Substitutions in an antibody Fv against a Rieske protein

The target is a Rieske 2Fe-2S domain-containing protein from Gemmatimonadota, possibly one domain of it: MSDFHDVAAIADVAEGEMLAVALANGASVCVFNHRGVIGAVGNLCTHAEFLISDGVLHGDGTLECLWHGARFDCRTGAVRRHPAELPLPVYEVRTQAGRVLVGPRHTSPAPSGP

The starting Fv is: VH: QVQLQQSDAELVKPGASVKISCKASGYTFTFSRIHWAKQKPEQGLEWIGYIDSILDLIKYNEKFKGKATLTADKSSSTAYMQLNSLTSEDSAVYFCKRKLLKHWGQGTTLTVSS VL: DIQMTQSPASLSVSVGETVTITCRASENIDNMLAWYQQKQGKSPQLLVYAADTLVDGVPSRFSGSGSGTQYSLKINSLQSEDFGSYYCQHYDRFPLTFGGGTRLEIK

Computed backbone of the complex, before any changes:
């Protein structure tokens, strides 16, 4: 069984853009393009009222939520600025035949070091 | 390119209803929430509400509950706002917009004449 | 609901002058404030968000400032394309609310 969902064309997510997509399980996911790397994170900044995809993807790879300027690392979901308290869930991404496929949530128990 | 194309201007009688459309192109409709706003001449803007086609959520400004009904048709990439029981106070330009702060439609002028 | 009081309601100014538009919130909105420009017959366009962050492509003669309940948009060395209407809007919580607008006209 494939746990990957075809959610967008690669052309839908230009450098610096963010999209809201839904997975078959109902999860709201933000798909982004940072410096040619397409990634995916959970799309809820706080409760359901504010979306990561409505915010800003900065050149340094931080996702900024418009709500009080919370920031997250786009690749790891790690908190970079308050009021964010919990990291964003991060999803696997593959690109295939011009399409963006979003896969399972990462289940890594600890941050990777260099 | 992202475009929100709204339906043509309407001239209607008091007591009638009207349904304003907002057709999205240049992106996949479900990628963003659609917000609606009212602009009266000389009085500025009021936020009416949003529809989120991924989370199946609708949020209204309390001032517009009962006046406005927001719907969407995913298959036609079109958001709709119905306004009921029209009075002269409903004469305004109505905008749809993509996302919280940006990407506005061209506006639909509604004139309710007694 | 948070009320946004915007002033002045209108200004007549000449090209090259400096303009300041102010917006006061009825409650602390913690810099969750946007500024829009609207040309006659057109849709609003976002200039500034987070009180002081310029949207890419907006000329540097625009600047936003403020905190708490008091916010300003400043236009230095005004250009002919800057005439039109300006609105502030908070997005600290729902419902979103706008200031009453400022119409900027050629003197």
């Amino acid at each position: 069984m494939s746990d990957f969902h075809d959610v967008a064309a690669i052309a839908d997510v230009a450098e610096g853009e963010m999209l809201a997509v839904a997975l078959a399980n109902g999860a709201s996911v933000c798909v982004f393009n940072h410096r040619g790397v397409i990634g995916a994170v959970g799309n809820l900044c706080t409760h359901a009222e504010f979306l990561i995809s409505d915010g800003v993807l900065h050149g340094d790879g931080t996702l900024e939520c418009l709500w009080h300027g919370a920031r997250f690392d786009c690749r790891t979901g790690a908190v970079r600025r308050h009021p964010a308290e919990l990291p964003l869930p991060v999803y696997e991404v593959r690109t295939q035949a011009g399409r963006v496929l979003v896969g399972p949530r990462h289940t890594s128990p600890a941050p990777s070091g260099p | 390119q992202v475009q929100l194309q709204q339906s043509d201007a309407e001239l209607v009688k008091p007591g009638a209803s009207v349904k304003i459309s907002c057709k999205a192109s240049g992106y996949t409709f479900t990628f963003s929430r659609i917000h609606w706003a009212k602009q009266k001449p000389e009085q500025g803007l009021e936020w009416i509400g949003y529809i989120d086609s991924i989370l199946d959520l609708i949020k209204y400004n309390e001032k517009f509950k009962g006046k406005a009904t927001l719907t969407a048709d995913k298959s036609s990439s079109t958001a709709y706002m119905q306004l009921n029981s029209l009075t002269s106070e409903d004469s305004a330009v109505y905008f749809c917009k993509r996302k919280l702060l940006k990407h506005w439609g061209q506006g639909t002028t509604l004139t309710v004449s007694s | 609901d948070i009320q946004m009081t915007q002033s002045p309601a209108s200004l007549s100014v000449s090209v090259g002058e400096t303009v300041t538009i102010t917006c006061r919130a009825s409650e602390n909105i913690d810099n969750m404030l946007a500024w829009y420009q609207q040309k006659q017959g057109k849709s609003p366009q976002l200039l500034v968000y987070a009180a002081d962050t310029l949207v890419d492509g907006v000329p540097s003669r625009f600047s936003g400032s403020g905190s708490g309940t008091q916010y300003s948009l400043k236009i230095n060395s005004l250009q002919s394309e800057d005439f039109g209407s300006y609105y502030c809007q908070h997005y600290d919580r729902f419902p979103l609310t706008f200031g009453g607008g400022t119409r900027l006209e050629i003197k």

The site runs from a strand carrying M18 to A22, across the E49–L51 loop and the short helix at S53 and D54, to a loop bearing L66, W67 and H68. VH covers the strand and the middle, while VL lies mainly against L66 to H68. Binder residues are marked VH or VL and numbered sequentially along each chain; unmarked residues are the target's.

All structures and outcomes here are model predictions, not experimental results. Each design is compared with the parent, the best design up to that point.

What happens when CDR-L1 receives VL D30L and VL M32L? The design ranks worse. In the parent, VL D30 hydrogen-bonds to H68 and VL M32 rests against W67 and H68. With the leucines, the model cannot place the Fv reliably. Leucine cannot supply the aspartate's hydrogen bond and is branched where methionine is flexible, so either change could be responsible.

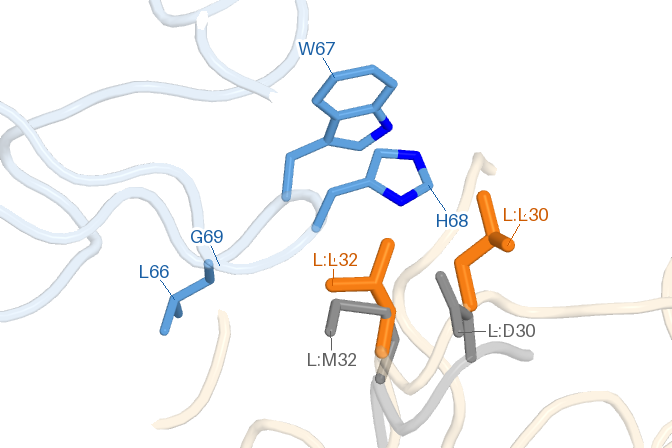
VL D30L and VL M32L beside L66, W67 and H68, with old side chains gray, new ones orange and target residues blue. These views use one predicted model apiece and draw its polar contacts as dashes; the description keeps to bonds found in a majority of the models.

How does VH F31I, in CDR-H1, fare? It outperforms the parent in silico by a wide margin and is carried forward. The phenylalanine lies against A8, D12, L19 and V21, with a backbone hydrogen bond to A20. The isoleucine makes no lasting contact, while VH I54 newly reaches S28. Lost contacts do not explain a gain, but removing the ring may let the Fv settle into a better position.

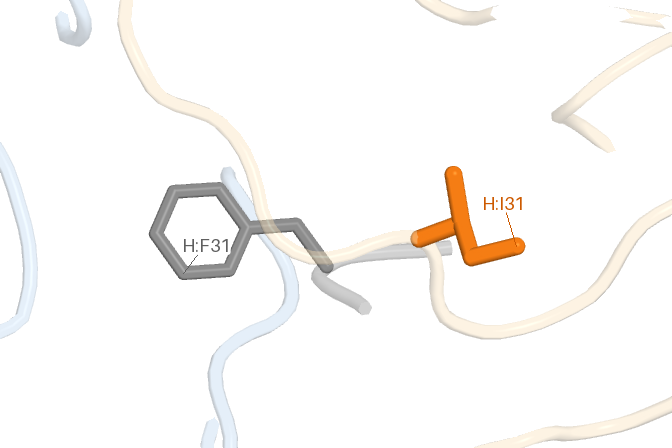
VH F31I, with the old binder laid onto the new pose and no target residue near enough to draw.

What comes of pairing VL M32E with VL R93H? This design is superior by the score and becomes the parent. VL M32, which by now touches F50, L66, W67 and H68, gives way to a glutamate that lies against H68 and hydrogen-bonds to its backbone. A carboxylate is a good partner for an exposed backbone NH, making this the more visible explanation. Position VL 93 in CDR-L3 stays clear of the target with either residue, though its contribution cannot be separated.

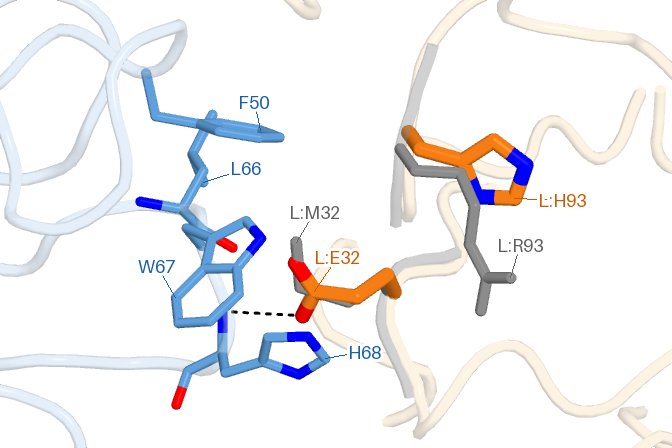
VL M32E and VL R93H with F50, L66, W67 and H68.

Does VH Y27H in CDR-H1 change the ranking? The design comes out about level, and the parent stays. The tyrosine only grazes A9 and D12. The histidine sits against A9 and makes a backbone hydrogen bond to D12, and VH V2 also reaches D12. Extra contacts at this edge appear to count for little.

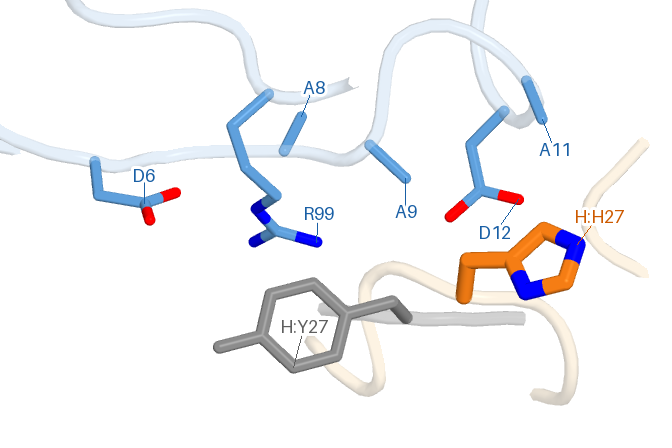
VH Y27H near A9, A11 and D12.

What does VH L55N do in CDR-H2? It underperforms the parent in silico. The leucine lies against S28 and L44, whereas the asparagine hydrogen-bonds to S28 and loses L44. An amide must give up water to form that bond, which may be a poor return for the leucine's nonpolar packing.

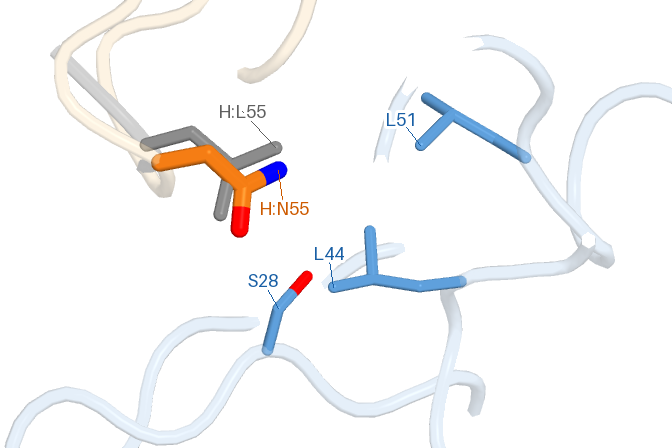
VH L55N with S28, L44 and L51.

How do VL D30Y and VL E32I fare together? They rank far worse. Both CDR-L1 positions still touch H68, but isoleucine cannot make the hydrogen bond from VL E32 to the H68 backbone. The pair also removes both negative charges. This suggests that covering H68 is no substitute for polar interactions with it, although the cost cannot be assigned to one substitution.

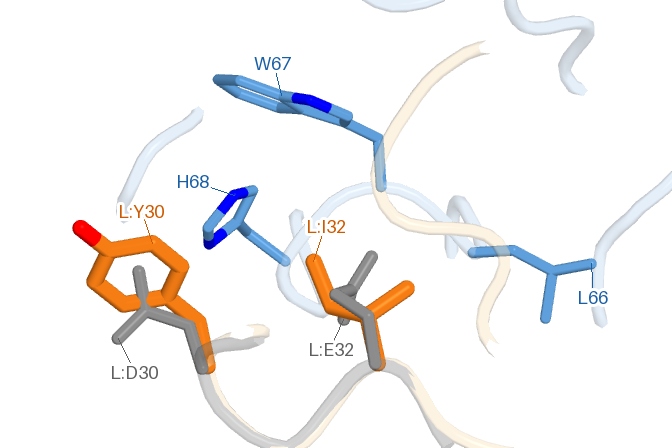
VL D30Y and VL E32I beside L66, W67 and H68.

What follows from VH K99G in CDR-H3? The design is greatly inferior by the score. The lysine hydrogen-bonds to the backbones of M18 and S53, tying the strand and the short helix to one binder residue. Glycine merely brushes D54, and the neighbouring VH L100 loses its packing and backbone hydrogen bond with D54. The lysine therefore seems both to anchor the Fv and to position its loop, which glycine may also make more flexible.

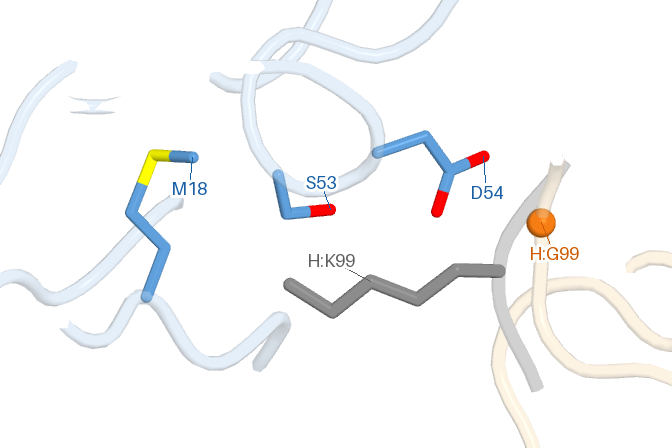
VH K99G with M18, S53 and D54.

Where does combining VH Y27H with VH L100E place the design? It ranks far worse. VH H27 hydrogen-bonds to D12, and since that substitution is neutral alone, suspicion falls on VH E100. The leucine lies against F50, D54 and L66 and bonds to D54 through its backbone. The glutamate keeps only F50 and brings its charge close to that of D54. Repulsion and lost hydrophobic packing probably both contribute.

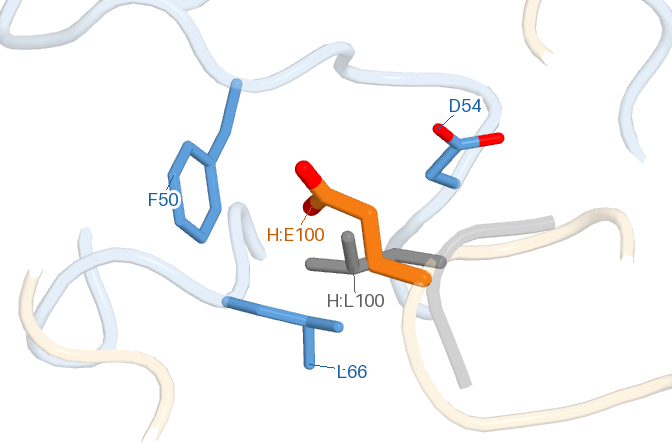
VH L100E with F50, D54 and L66.

What is the effect of VH R33Y in CDR-H1? The design underperforms heavily in silico. The arginine hydrogen-bonds to the backbone of E49 and lies along L51; with tyrosine, no dependable pose emerges. Arginine combines a flexible stem with a positive, hydrogen-donating tip, and a rigid, neutral ring probably cannot do both jobs.

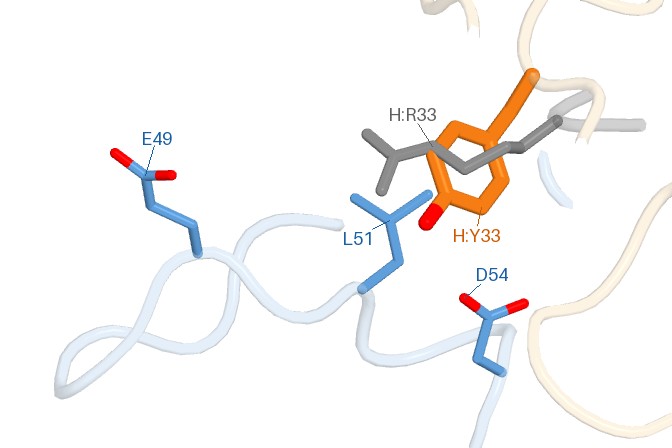
VH R33Y with E49, L51 and D54.

How does CDR-H3 respond to VH K99N and VH L100I? The result is inferior by the score. The asparagine bonds to the backbones of S53 and D54 but not M18, and the isoleucine keeps D54 and L66 but loses F50. Elsewhere, VH R98 bonds to the M18 backbone, VH H103 bonds to E17 and VH L55 reaches A48, while VL Y49 loses its hydrogen bond to E64 and its contact with L66. The new contacts apparently do not repay those lost in this rearrangement.

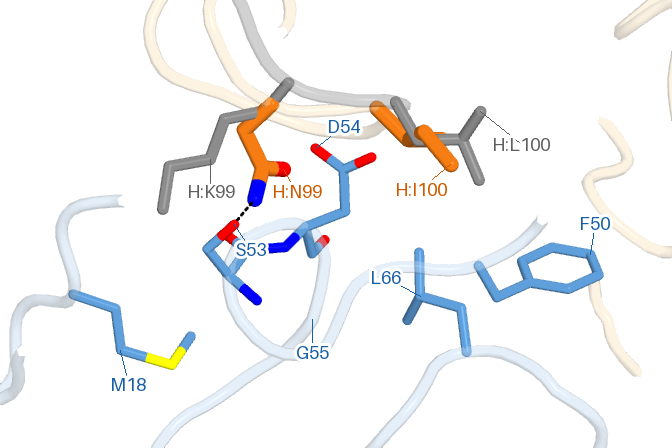
VH K99N and VH L100I with M18, F50, S53, D54 and L66.

What happens with VH S32N in CDR-H1 and VH I54R in CDR-H2? The pair ranks far worse. In the parent, the serine only skims A20, while the isoleucine nestles against A20, V21, A22 and S28. The variant has no trustworthy pose. A long, charged arginine seems ill suited to this largely nonpolar patch, but crowding by the asparagine is also possible.

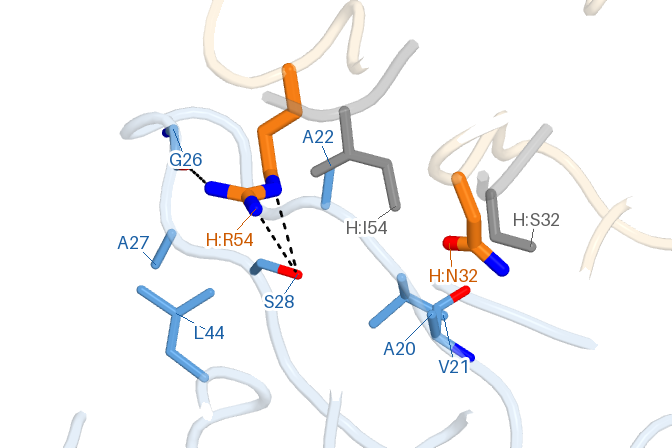
VH S32N and VH I54R with A20, V21, A22 and S28.

What difference does VH Y27S make? The score is essentially unchanged, and the parent is retained. Serine, like tyrosine, makes only glancing contact with A9 and D12. With tyrosine, histidine and serine all ranking alike, side-chain size seems unimportant here.

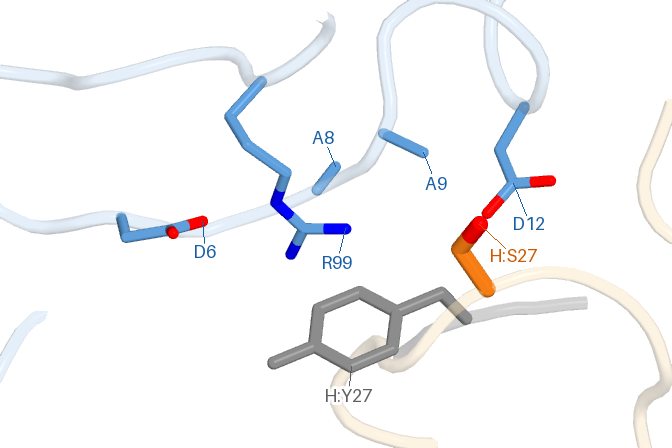
VH Y27S near A9 and D12.

How does the Fv fare with VH L57E and VL D92E? It ranks better, and both substitutions are carried forward. In CDR-L3, the parent's aspartate is only loosely in touch with F50, W67 and H68, whereas the glutamate hydrogen-bonds to H68, plausibly thanks to its extra methylene. VH V2 also gains contact with D12. Position VH 57 in CDR-H2 makes no stable contact before or after, but an indirect contribution remains possible.

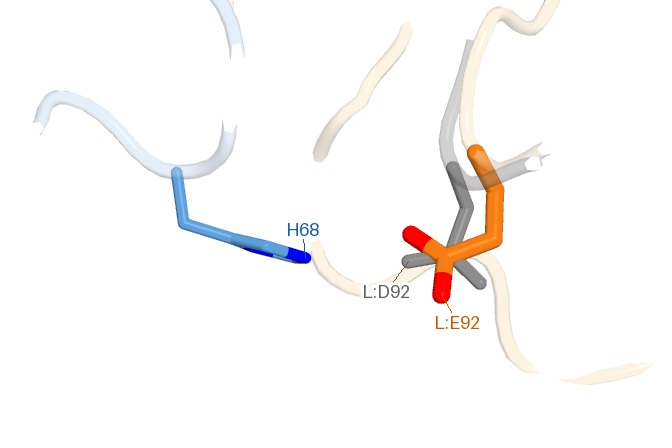
VL D92E beside H68.

What results from VH I54S together with VL Y91V? The design falls far below the parent by the score. VH I54 covers A20 to A22 and S28, and VL Y91 in CDR-L3 leans on L66. With both shortened, the Fv's placement becomes uncertain. Each substitution removes packing surface at a different end of the site, and their effects cannot be told apart.

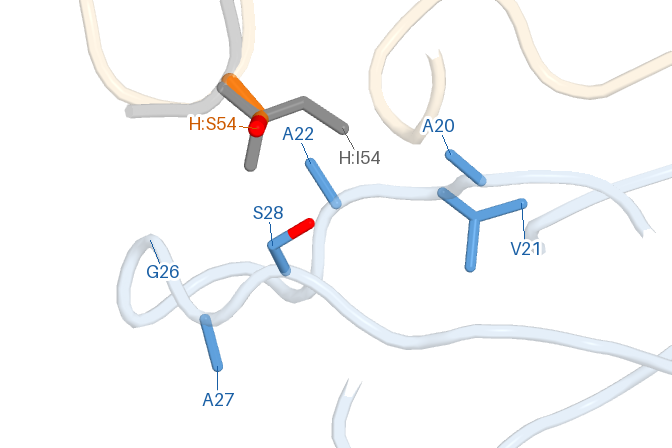
VH I54S, laid onto the parent's pose, with A20, V21, A22 and S28.

How do VH T28I and VH R33H compare with the parent? They underperform it severely in silico, and the model finds no reliable pose. The threonine has only a marginal contact with R99, so the likelier cause is losing the arginine's hold on the E49 backbone and L51. Histidine is shorter and mostly uncharged, and the outcome echoes that of tyrosine at this position.

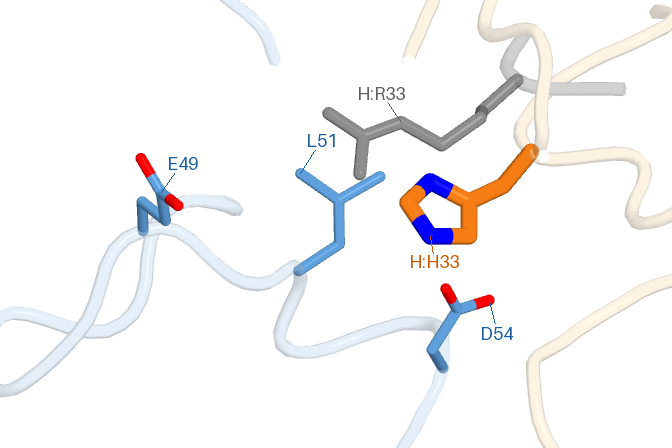
VH R33H with E49, L51 and D54.

What about VH T28N with VL D30E? This design ranks worse. The asparagine loses the threonine's faint contact with R99, and the glutamate rests against H68 just as the aspartate does. These small differences do not explain the result, though they show that keeping the charge at VL 30 is no guarantee.

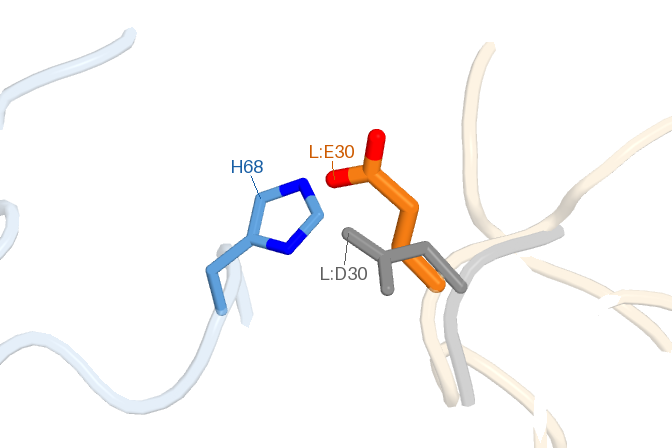
VL D30E beside H68.

What does VL F94D do in CDR-L3? It is far inferior by the score. The phenylalanine lies against E49, and with aspartate the model no longer settles on a pose. The substitution removes a broad packing surface and would put a negative charge beside another, a likely double penalty.

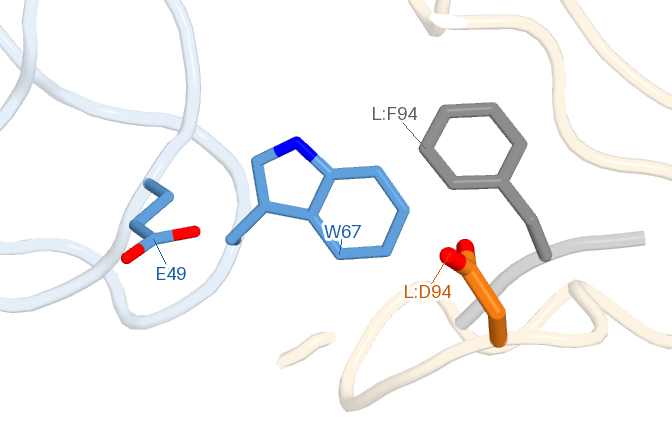
VL F94D with E49 and W67.

The best design overall carries VH F31I, VH L57E, VL M32E, VL D92E and VL R93H. It ranks far better than the start and has a confidently predicted interface: VH: QVQLQQSDAELVKPGASVKISCKASGYTFTISRIHWAKQKPEQGLEWIGYIDSILDEIKYNEKFKGKATLTADKSSSTAYMQLNSLTSEDSAVYFCKRKLLKHWGQGTTLTVSS VL: DIQMTQSPASLSVSVGETVTITCRASENIDNELAWYQQKQGKSPQLLVYAADTLVDGVPSRFSGSGSGTQYSLKINSLQSEDFGSYYCQHYEHFPLTFGGGTRLEIK

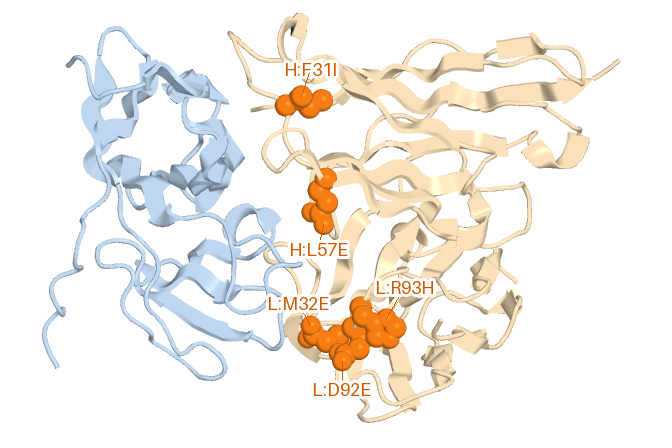
The final complex, with the target pale blue, the binder pale orange and side chains that differ from the start shown as orange spheres.

The predictions favor long, positively charged hydrogen-bond donors in the middle of the site: arginine at VH 33 for the E49 backbone and lysine at VH 99 for the backbones of M18 and S53. VH K59 adds a salt bridge to E49, though it is never varied. Around these they favor hydrophobic packing, with VH I54 on A20 to A22, VH L55 near S28, VH L100 on F50 and L66, and VL F94 against E49. VH L101, VL Y49 and VL Y91 complete the cover of L66.

At H68 they favor acidic partners, with glutamates at VL 32 and VL 92 and aspartate retained at VL 30, although this evidence comes from paired substitutions. Position VH 31 does better with isoleucine than phenylalanine, and VH 27 is tolerant. The changes to avoid are placing carboxylates against E49 or D54, replacing VH R33 or VH K99, making the VH 54 and VH 55 patch polar, and exchanging the acids around H68 for hydrophobic side chains.